# Editing a nanobody against an archaeal-type peptidyl-tRNA hydrolase

The target was an archaeal-type peptidyl-tRNA hydrolase from Polyangiales.

Target sequence: MDASDGLDDAALWAAFTGKTLTHAQWTHRAHLRVAWLHLSRWSLDEAHLRMRAAIIRLNEVHGLEETPARGYFETLTRVWLVLVAAARRERACASSLAFLHAFPSLLDREAPLRFYTRERLMSAHARSVWVEPDRAPLPEP

Starting nanobody, numbered sequentially like the target: DVQLQASGGGSVQAGGSLRLSCVASQNLSKVNSVGWYRQVPGSQRERVALIFLGFSFYAGSVEGRFTISRDNAKNSIYLQMNNLKPEDSAVYYCRARGKGEYWGQGTQVTVSS

Computed backbone of the complex, before any changes:
């Protein structure tokens, strides 16, 4: 059982925005659910801006050191937002948990590697700024 | 820009099978998703099957009976429909989505009791 699955959307949103979400609860499933919740409220660009700020702040609360090799990754975050946005266009869902149930392929943490080599995706440059995919184009959000 | 042509519809008795085909006028390498939708007159078009990120997804009403597949060498999308029921009667449309969204013209499926 994933540590975040006991939180409904309202509870997850409150914990994420209030910075009370624990490091153990900040799982891949929680990442996707929070992305879905942001995209339910804002455009892709605004969701990305808000998530960047919130993730960096949450990392600080969790004591995570931000370095060129650790912490918030700009390109990876955008990639996940694009994948969630594209999936949202393919099927409307009533909750973020229903969304994950409808799109289990997003639970594969390596899904971005369909579009990027690991070398490019995890580079210091891709951490700092948006970098285009080197394997295949991303889906339209 | 991309034209899709659907075929393979027809009449079949309940319990029967049909295989729908959809041929694209151009290479589908740039599309993000391909799928099959159906529509009964007076209703909204509903998604039946989808391939997205290499995984297949199905409407609950067809799960276990229908199979979507894709043949990139033939620029084709297929829907194998088994154990057909009268409620499966509809016009079936193939769809491809990438930068643009492209629809086939539809093929009629009629399932009699």
């Amino acid at each position: 059982m994933d540590a975040s699955d006991g939180l409904d959307d309202a509870a997850l949103w409150a914990a994420f925005t209030g910075k009370t979400l624990t490091h153990a609860q900040w799982t891949h499933r929680a990442h996707l659910r929070v992305a879905w919740l942001h995209l339910s409220r804002w455009s892709l660009d605004e969701a990305h801006l808000r998530m960047r700020a919130a993730i960096i702040r949450l990392n600080e609360v969790h004591g995570l050191e931000e370095t060129p090799a650790r912490g918030y990754f700009e390109t990876l975050t955008r990639v996940w937002l694009v994948l969630v946005a594209a999936a949202r266009r393919e099927r409307a869902c009533a909750s973020s948990l229903a969304f994950l149930h409808a799109f289990p392929s997003l639970l594969d943490r390596e899904a971005p590697l369909r579009f990027y080599t690991r070398e490019r995706l995890m580079s210091a440059h891709a951490r700092s700024v948006w970098v285009e995919p080197d394997r295949a184009p991303l889906p339209e959000p | 820009d991309v034209q899709l042509q659907a075929s393979g519809g027809g009449s079949v008795q309940a319990g029967g099978s049909l295989r729908l085909s959809c041929v694209a006028s151009q290479n589908l390498s740039k599309v993000n998703s391909v799928g099959w939708y159906r529509q009964v007159p007076g209703s909204q078009r509903e998604r039946v099957a989808l391939i997205f990120l290499g995984f297949s997804f199905y409407a609950g009403s067809v799960e276990g009976r229908f199979t979507i597949s894709r043949d990139n060498a033939k620029n084709s999308i297929y829907l194998q429909m088994n154990n057909l029921k009268p409620e499966d009667s509809a016009v079936y449309y193939c769809r491809a989505r990438g930068k643009g969204e492209y629809w086939g013209q539809g093929t009629q499926v009629t399932v009699s009791s």

Nothing was measured in the lab; every structure and effect described here was a computed prediction.

## 1. F55→H

The first variant carried F55→H, and it was predicted to bind more tightly than the starting design. In the binder's CDR2, F55 had rested against target S105 and R114. Histidine kept only the S105 contact, and the backbone hydrogen bond from binder L53 to target R114 disappeared. These losses did not explain the gain, although a smaller, more polar ring may have suited a place beside serine. This variant became the reference.

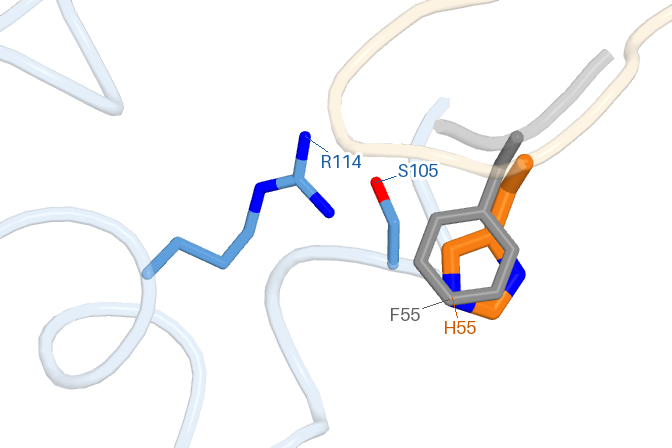
F55→H beside target S105 and R114, with the old side chain gray, the new one orange and target residues blue. Throughout, dashed lines are the polar contacts of just the one model drawn; the text follows the consensus of the predictions, so the two can differ.

## 2. N32→D + R97→H

With N32→D + R97→H, modelled binding dropped sharply. N32 in CDR1 had touched target P139, while R97 in CDR3 had formed a salt bridge with target E90 despite lying near the like-charged R89. The variant could not be placed reliably on the target. Both edits made the binder less positive, which may have been costly near E90, but this pair alone could not separate their effects.

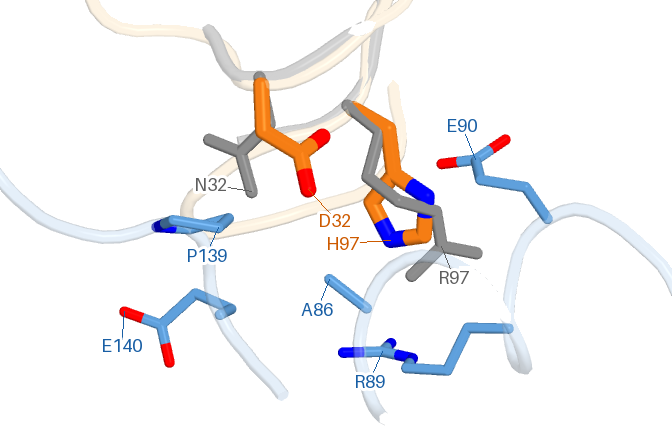
N32→D + R97→H laid onto the earlier design's pose, near target R89, E90 and P139.

## 3. S33→G

The binder bearing S33→G was predicted to engage the target about as tightly as the reference. Glycine gave up this CDR1 serine's hydrogen bond to target E90, while binder R97 gained a contact with target R89. The hydrogen bond appeared dispensable, perhaps because E90 had other partners. The reference kept S33.

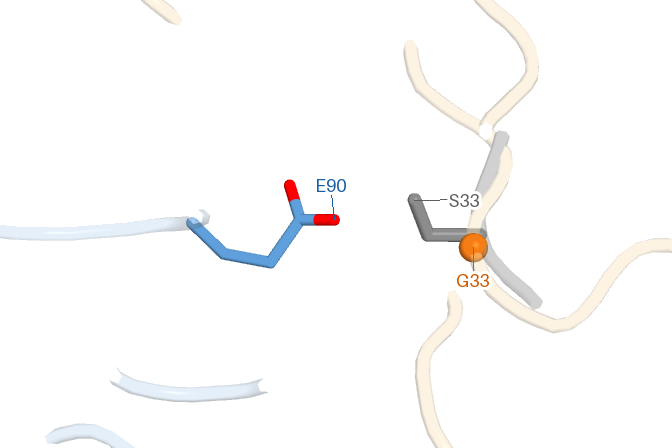
S33→G near target E90.

## 4. N32→T + F52→I

N32→T + F52→I produced weaker predicted binding. N32 had lain against target P139, and F52 in CDR2 had fitted among target A86, A87, E90 and F103. No dependable binding geometry emerged. Isoleucine may have covered that largely nonpolar patch less well than a flat ring, though the threonine could also have contributed.

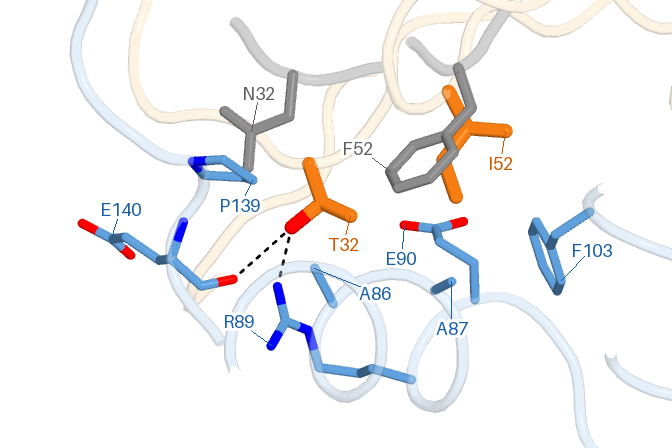
N32→T + F52→I among target A86, A87, E90, F103 and P139.

## 5. L50→I + L53→G

Versus the reference, L50→I + L53→G was expected to bind far worse. Of these CDR2 leucines, L50 had leaned on target E90 and L53 on target L106 and F115. The variant's position on the target was uncertain. One edit moved a side-chain branch and the other removed a hydrophobic side chain outright, so either could have disturbed the fit.

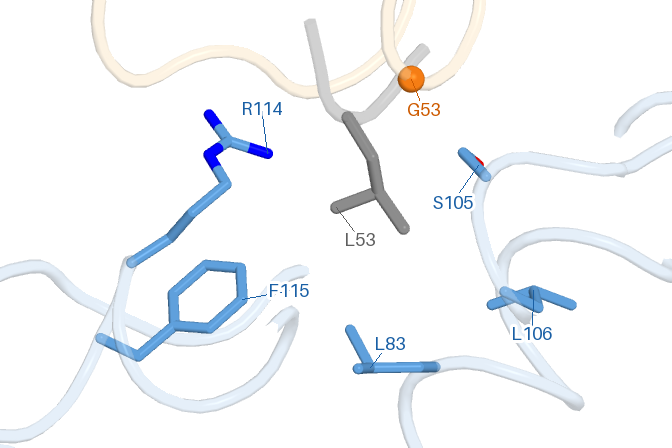
The L53→G edit of this pair, near target L83, L106 and F115.

## 6. L53→G

Evaluated alone, L53→G gave a much looser predicted binder than the reference, again with no reliable placement. This edit was therefore enough for a large loss, and the effect of L50→I remained unknown. Glycine offered nothing to bury against target L106 and F115, and it may also have made the loop more flexible.

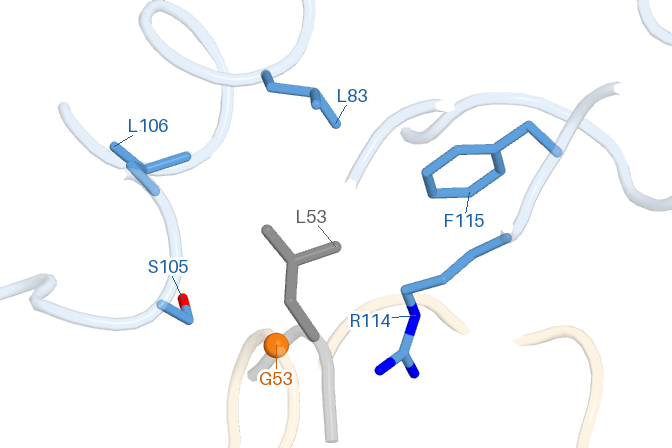
L53→G near target L83, L106, R114 and F115.

## 7. H55→T

With H55→T, computed binding held roughly steady. Histidine had sat against target S105, whereas threonine only grazed P104 and S105. A ring seemed unnecessary at this position, but threonine offered no clear advantage, so H55 stayed.

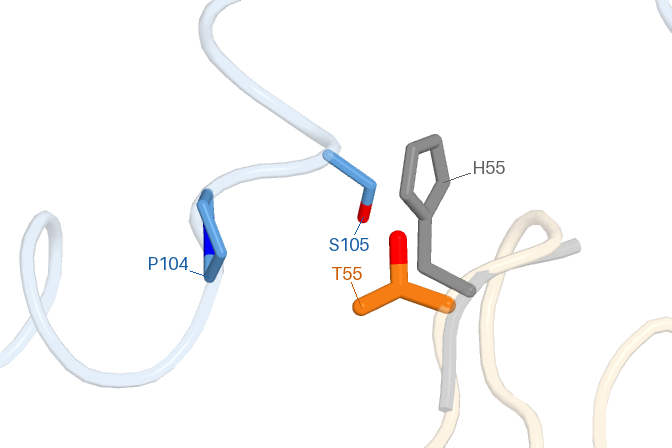
H55→T beside target P104 and S105.

## 8. L53→E

The binder bearing L53→E was predicted to engage the target far less tightly than the reference, and its placement was unresolved. Glutamate had roughly leucine's bulk but put a charge where leucine had met target L106 and F115. Stripping water from a carboxylate is costly, so this result and the glycine one together suggested a need for nonpolar bulk.

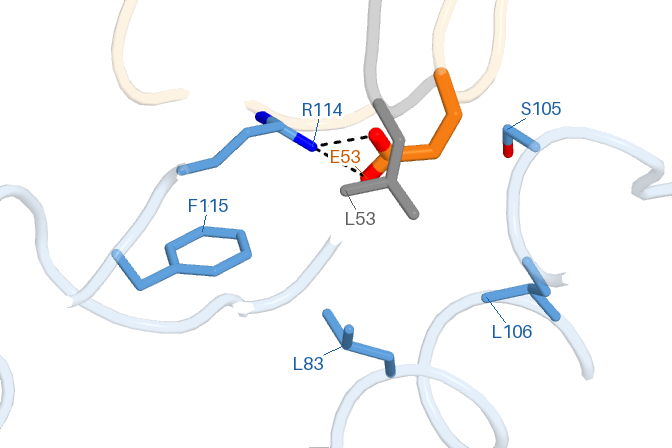
L53→E near target L83, L106, R114 and F115.

## 9. R97→H

R97→H by itself produced weaker modelled binding, with no trustworthy arrangement of the complex. Histidine, shorter and mostly neutral, was a poor substitute in arginine's salt bridge to target E90. That attraction apparently outweighed any repulsion from target R89. The loss was smaller than in variant 2, suggesting that N32→D had added to the damage there.

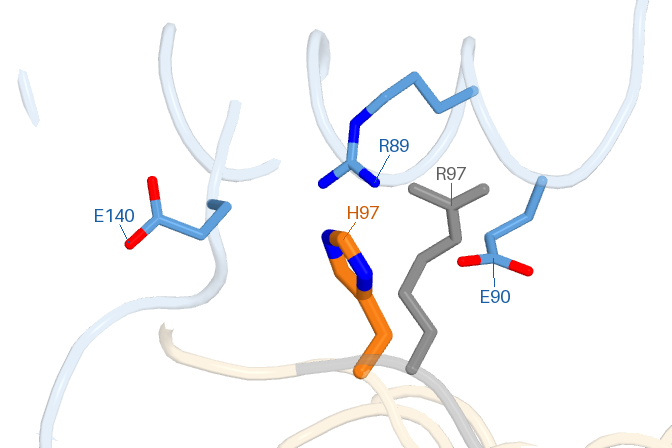
R97→H near target R89, E90 and E140.

## 10. N32→A + F57→L

Versus the reference, N32→A + F57→L was predicted to bind far better. Alanine kept the contact with target P139. In CDR2, F57 had spanned target A102, F103 and P104, while leucine touched only F103.

New contacts appeared elsewhere: binder K30 met target A136, the F52 backbone hydrogen-bonded to target S105, and binder G98 made a backbone-to-backbone hydrogen bond with target E140. The smaller side chains may have let the loops settle more closely, but neither edit could be credited alone. Both entered the reference.

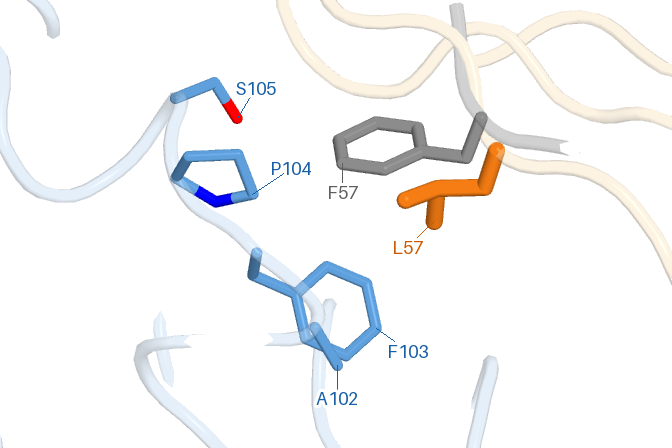
The F57→L edit of this pair, beside target A102, F103, P104 and S105.

## 11. A32→Y

The next variant carried A32→Y, and it was a tighter predicted binder than the reference. Alanine had reached only target P139, whereas tyrosine contacted both P139 and F115. Aromatic rings stack well against proline and phenylalanine, and this probably outweighed the loss of two hydrogen bonds, from binder S33 to target E90 and from binder G98 to target E140. Y32 was carried forward.

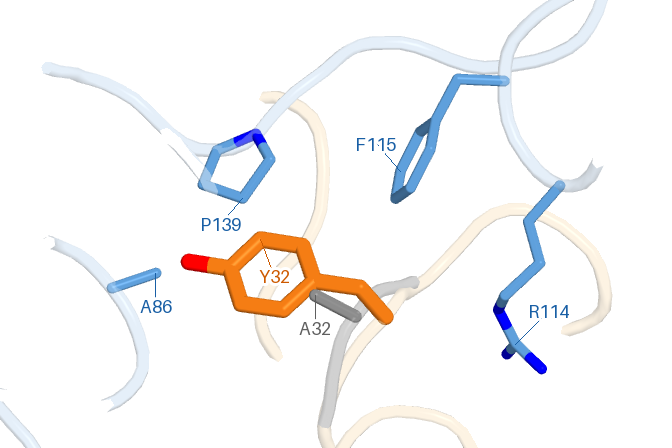
A32→Y near target F115 and P139.

## 12. L50→H

With L50→H, predicted binding fell steeply. Histidine kept leucine's contact with target E90 and added a hydrogen bond to it, but the binder shifted. Its Y32 left target F115 and picked up L138, Y37 lost a hydrogen bond to E90, and framework R47 traded a hydrogen bond to the E90 backbone for a salt bridge. The binder's V31 backbone also gained a hydrogen bond to target R114. The new polar contacts apparently could not make up for the disturbed fit.

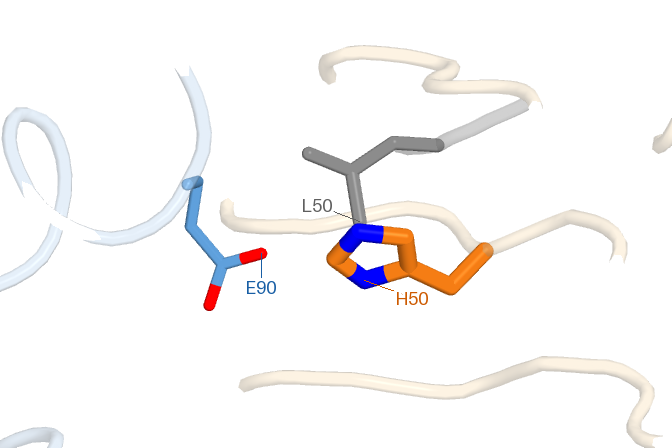
L50→H beside target E90.

## 13. L53→V

The binder bearing L53→V was expected to engage the target less tightly than the reference. By now, leucine reached target L83, R114 and F115. Valine kept only R114, and binder K99 also lost touch with target P137. Nonpolar character alone seemed insufficient, since the shorter side chain missed both hydrophobic partners.

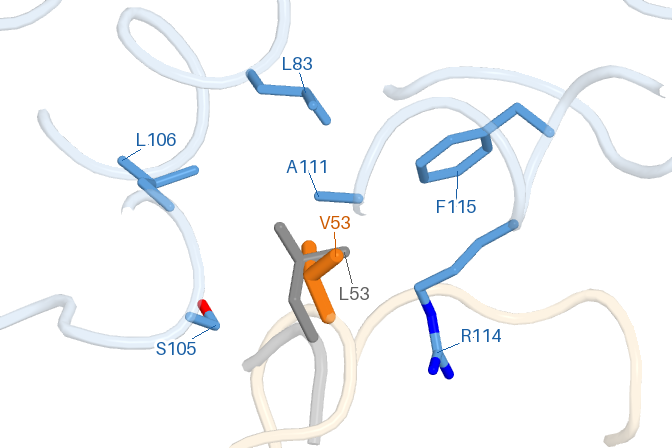
L53→V near target L83, R114 and F115.

## 14. V31→S

V31→S produced weaker computed binding. Valine in CDR1 had only brushed target R114, and serine made no consistent contact. So small a change in contacts did not explain the loss, though valine may have helped shape the loop.

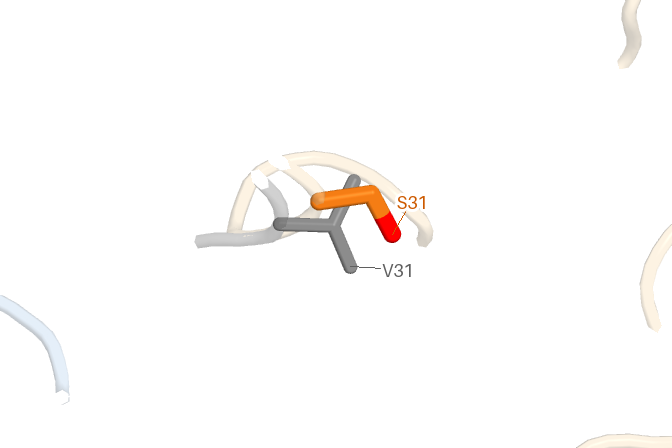
V31→S, with no target residue close enough to be drawn.

## 15. Y58→L

Versus the reference, Y58→L was predicted to bind about equally well. This CDR2 position hydrogen-bonded to target R91 through its backbone both before and after the edit, which probably explained why the side chain mattered little. The reference kept Y58.

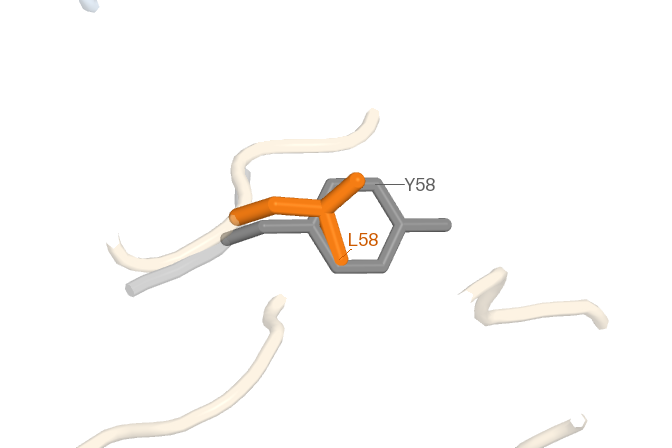
Y58→L, with no target residue close enough to be drawn.

## 16. F52→E + L57→I

This variant combined F52→E + L57→I, and it was a looser predicted binder than the reference, docked in a different way. F52 had covered target A86, A87, E90 and F103. Glutamate instead lay along F103, P104 and S105, hydrogen-bonding to the side chain and backbone of S105. Isoleucine lost leucine's contact with target F103 and only skimmed P104, S105 and D108. Reduced nonpolar packing was a plausible cause, but the edits were not tested separately.

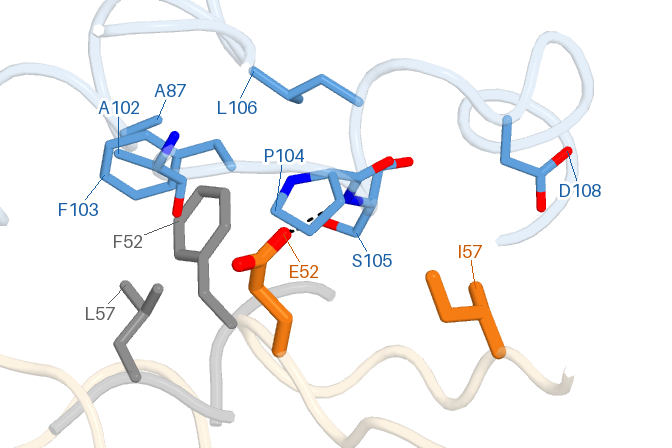
F52→E + L57→I near target A87, F103, P104, S105 and D108.

## 17. V31→F

With V31→F, modelled binding dropped. Phenylalanine found no stable partner to replace valine's faint contact with target R114, and binder K30 lost its contact with target A136. Since both a small polar residue and a large aromatic one fared worse, valine's shape may have helped hold CDR1 in place.

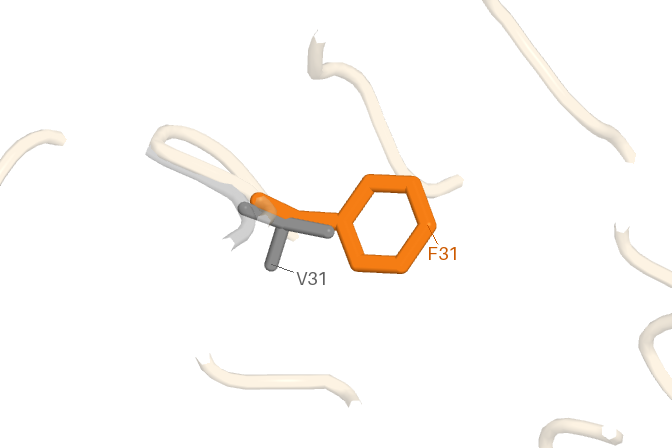
V31→F, with no target residue close enough to be drawn.

## 18. H55→S

The binder bearing H55→S was predicted to engage the target more tightly than the reference. Histidine had by now been resting on target P104. Serine touched F103 and hydrogen-bonded to both the side chain and backbone of target S105, which the binder's L53 backbone also bonded to.

Around target E90, binder R47 gained a salt bridge and L57 a packing contact, while Y37 lost its hydrogen bond and R95 its salt bridge. A small hydroxyl side chain probably allowed a close approach to S105 that the branched threonine, tried on an earlier reference, had not achieved. This edit was kept.

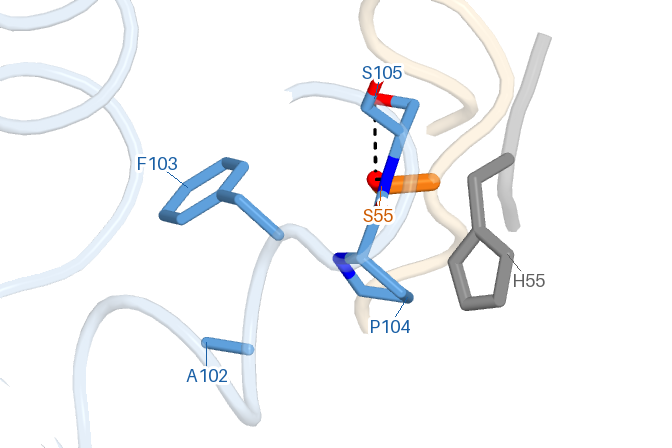
H55→S beside target F103, P104 and S105.

## What this target wants from a binder

The best design was variant 18, which differed from the start by N32→Y + F55→S + F57→L. It was predicted to bind far better than the start, with a confidently modelled interface.

Final sequence: DVQLQASGGGSVQAGGSLRLSCVASQNLSKVYSVGWYRQVPGSQRERVALIFLGSSLYAGSVEGRFTISRDNAKNSIYLQMNNLKPEDSAVYYCRARGKGEYWGQGTQVTVSS

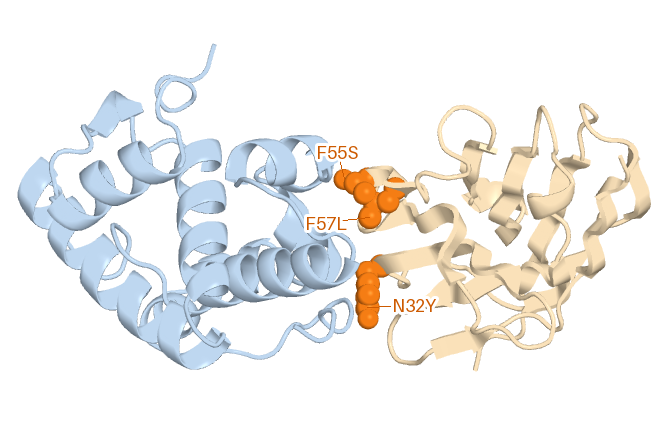
The final complex, with the target pale blue, the binder pale orange and side chains that differ from the start as orange spheres.

The predictions favored nonpolar coverage of the target's helical surface. Binder L53 had the clearest role, reaching target L83, R114 and F115, and Y32 spanned target F115 and P139. F52 covered target A86, A87, E90 and F103, with L57 alongside on A102 and F103, although edits at 52 and 57 were only ever tested in pairs.

Among polar contacts, the predictions favored a small hydroxyl at binder position 55, facing target S105, and arginine at 97, facing target E90. Binder R47 also paired with E90, and L50 packed against it. Positions 33 and 58 tolerated the one replacement each received.

The predictions disfavored shortening or charging L53, putting histidine at 50 or 97, and replacing V31 with serine or phenylalanine. They also suggested judging a new hydrogen bond by the fit around it: variants 12 and 16 gained such bonds, but the binder moved and predicted binding weakened.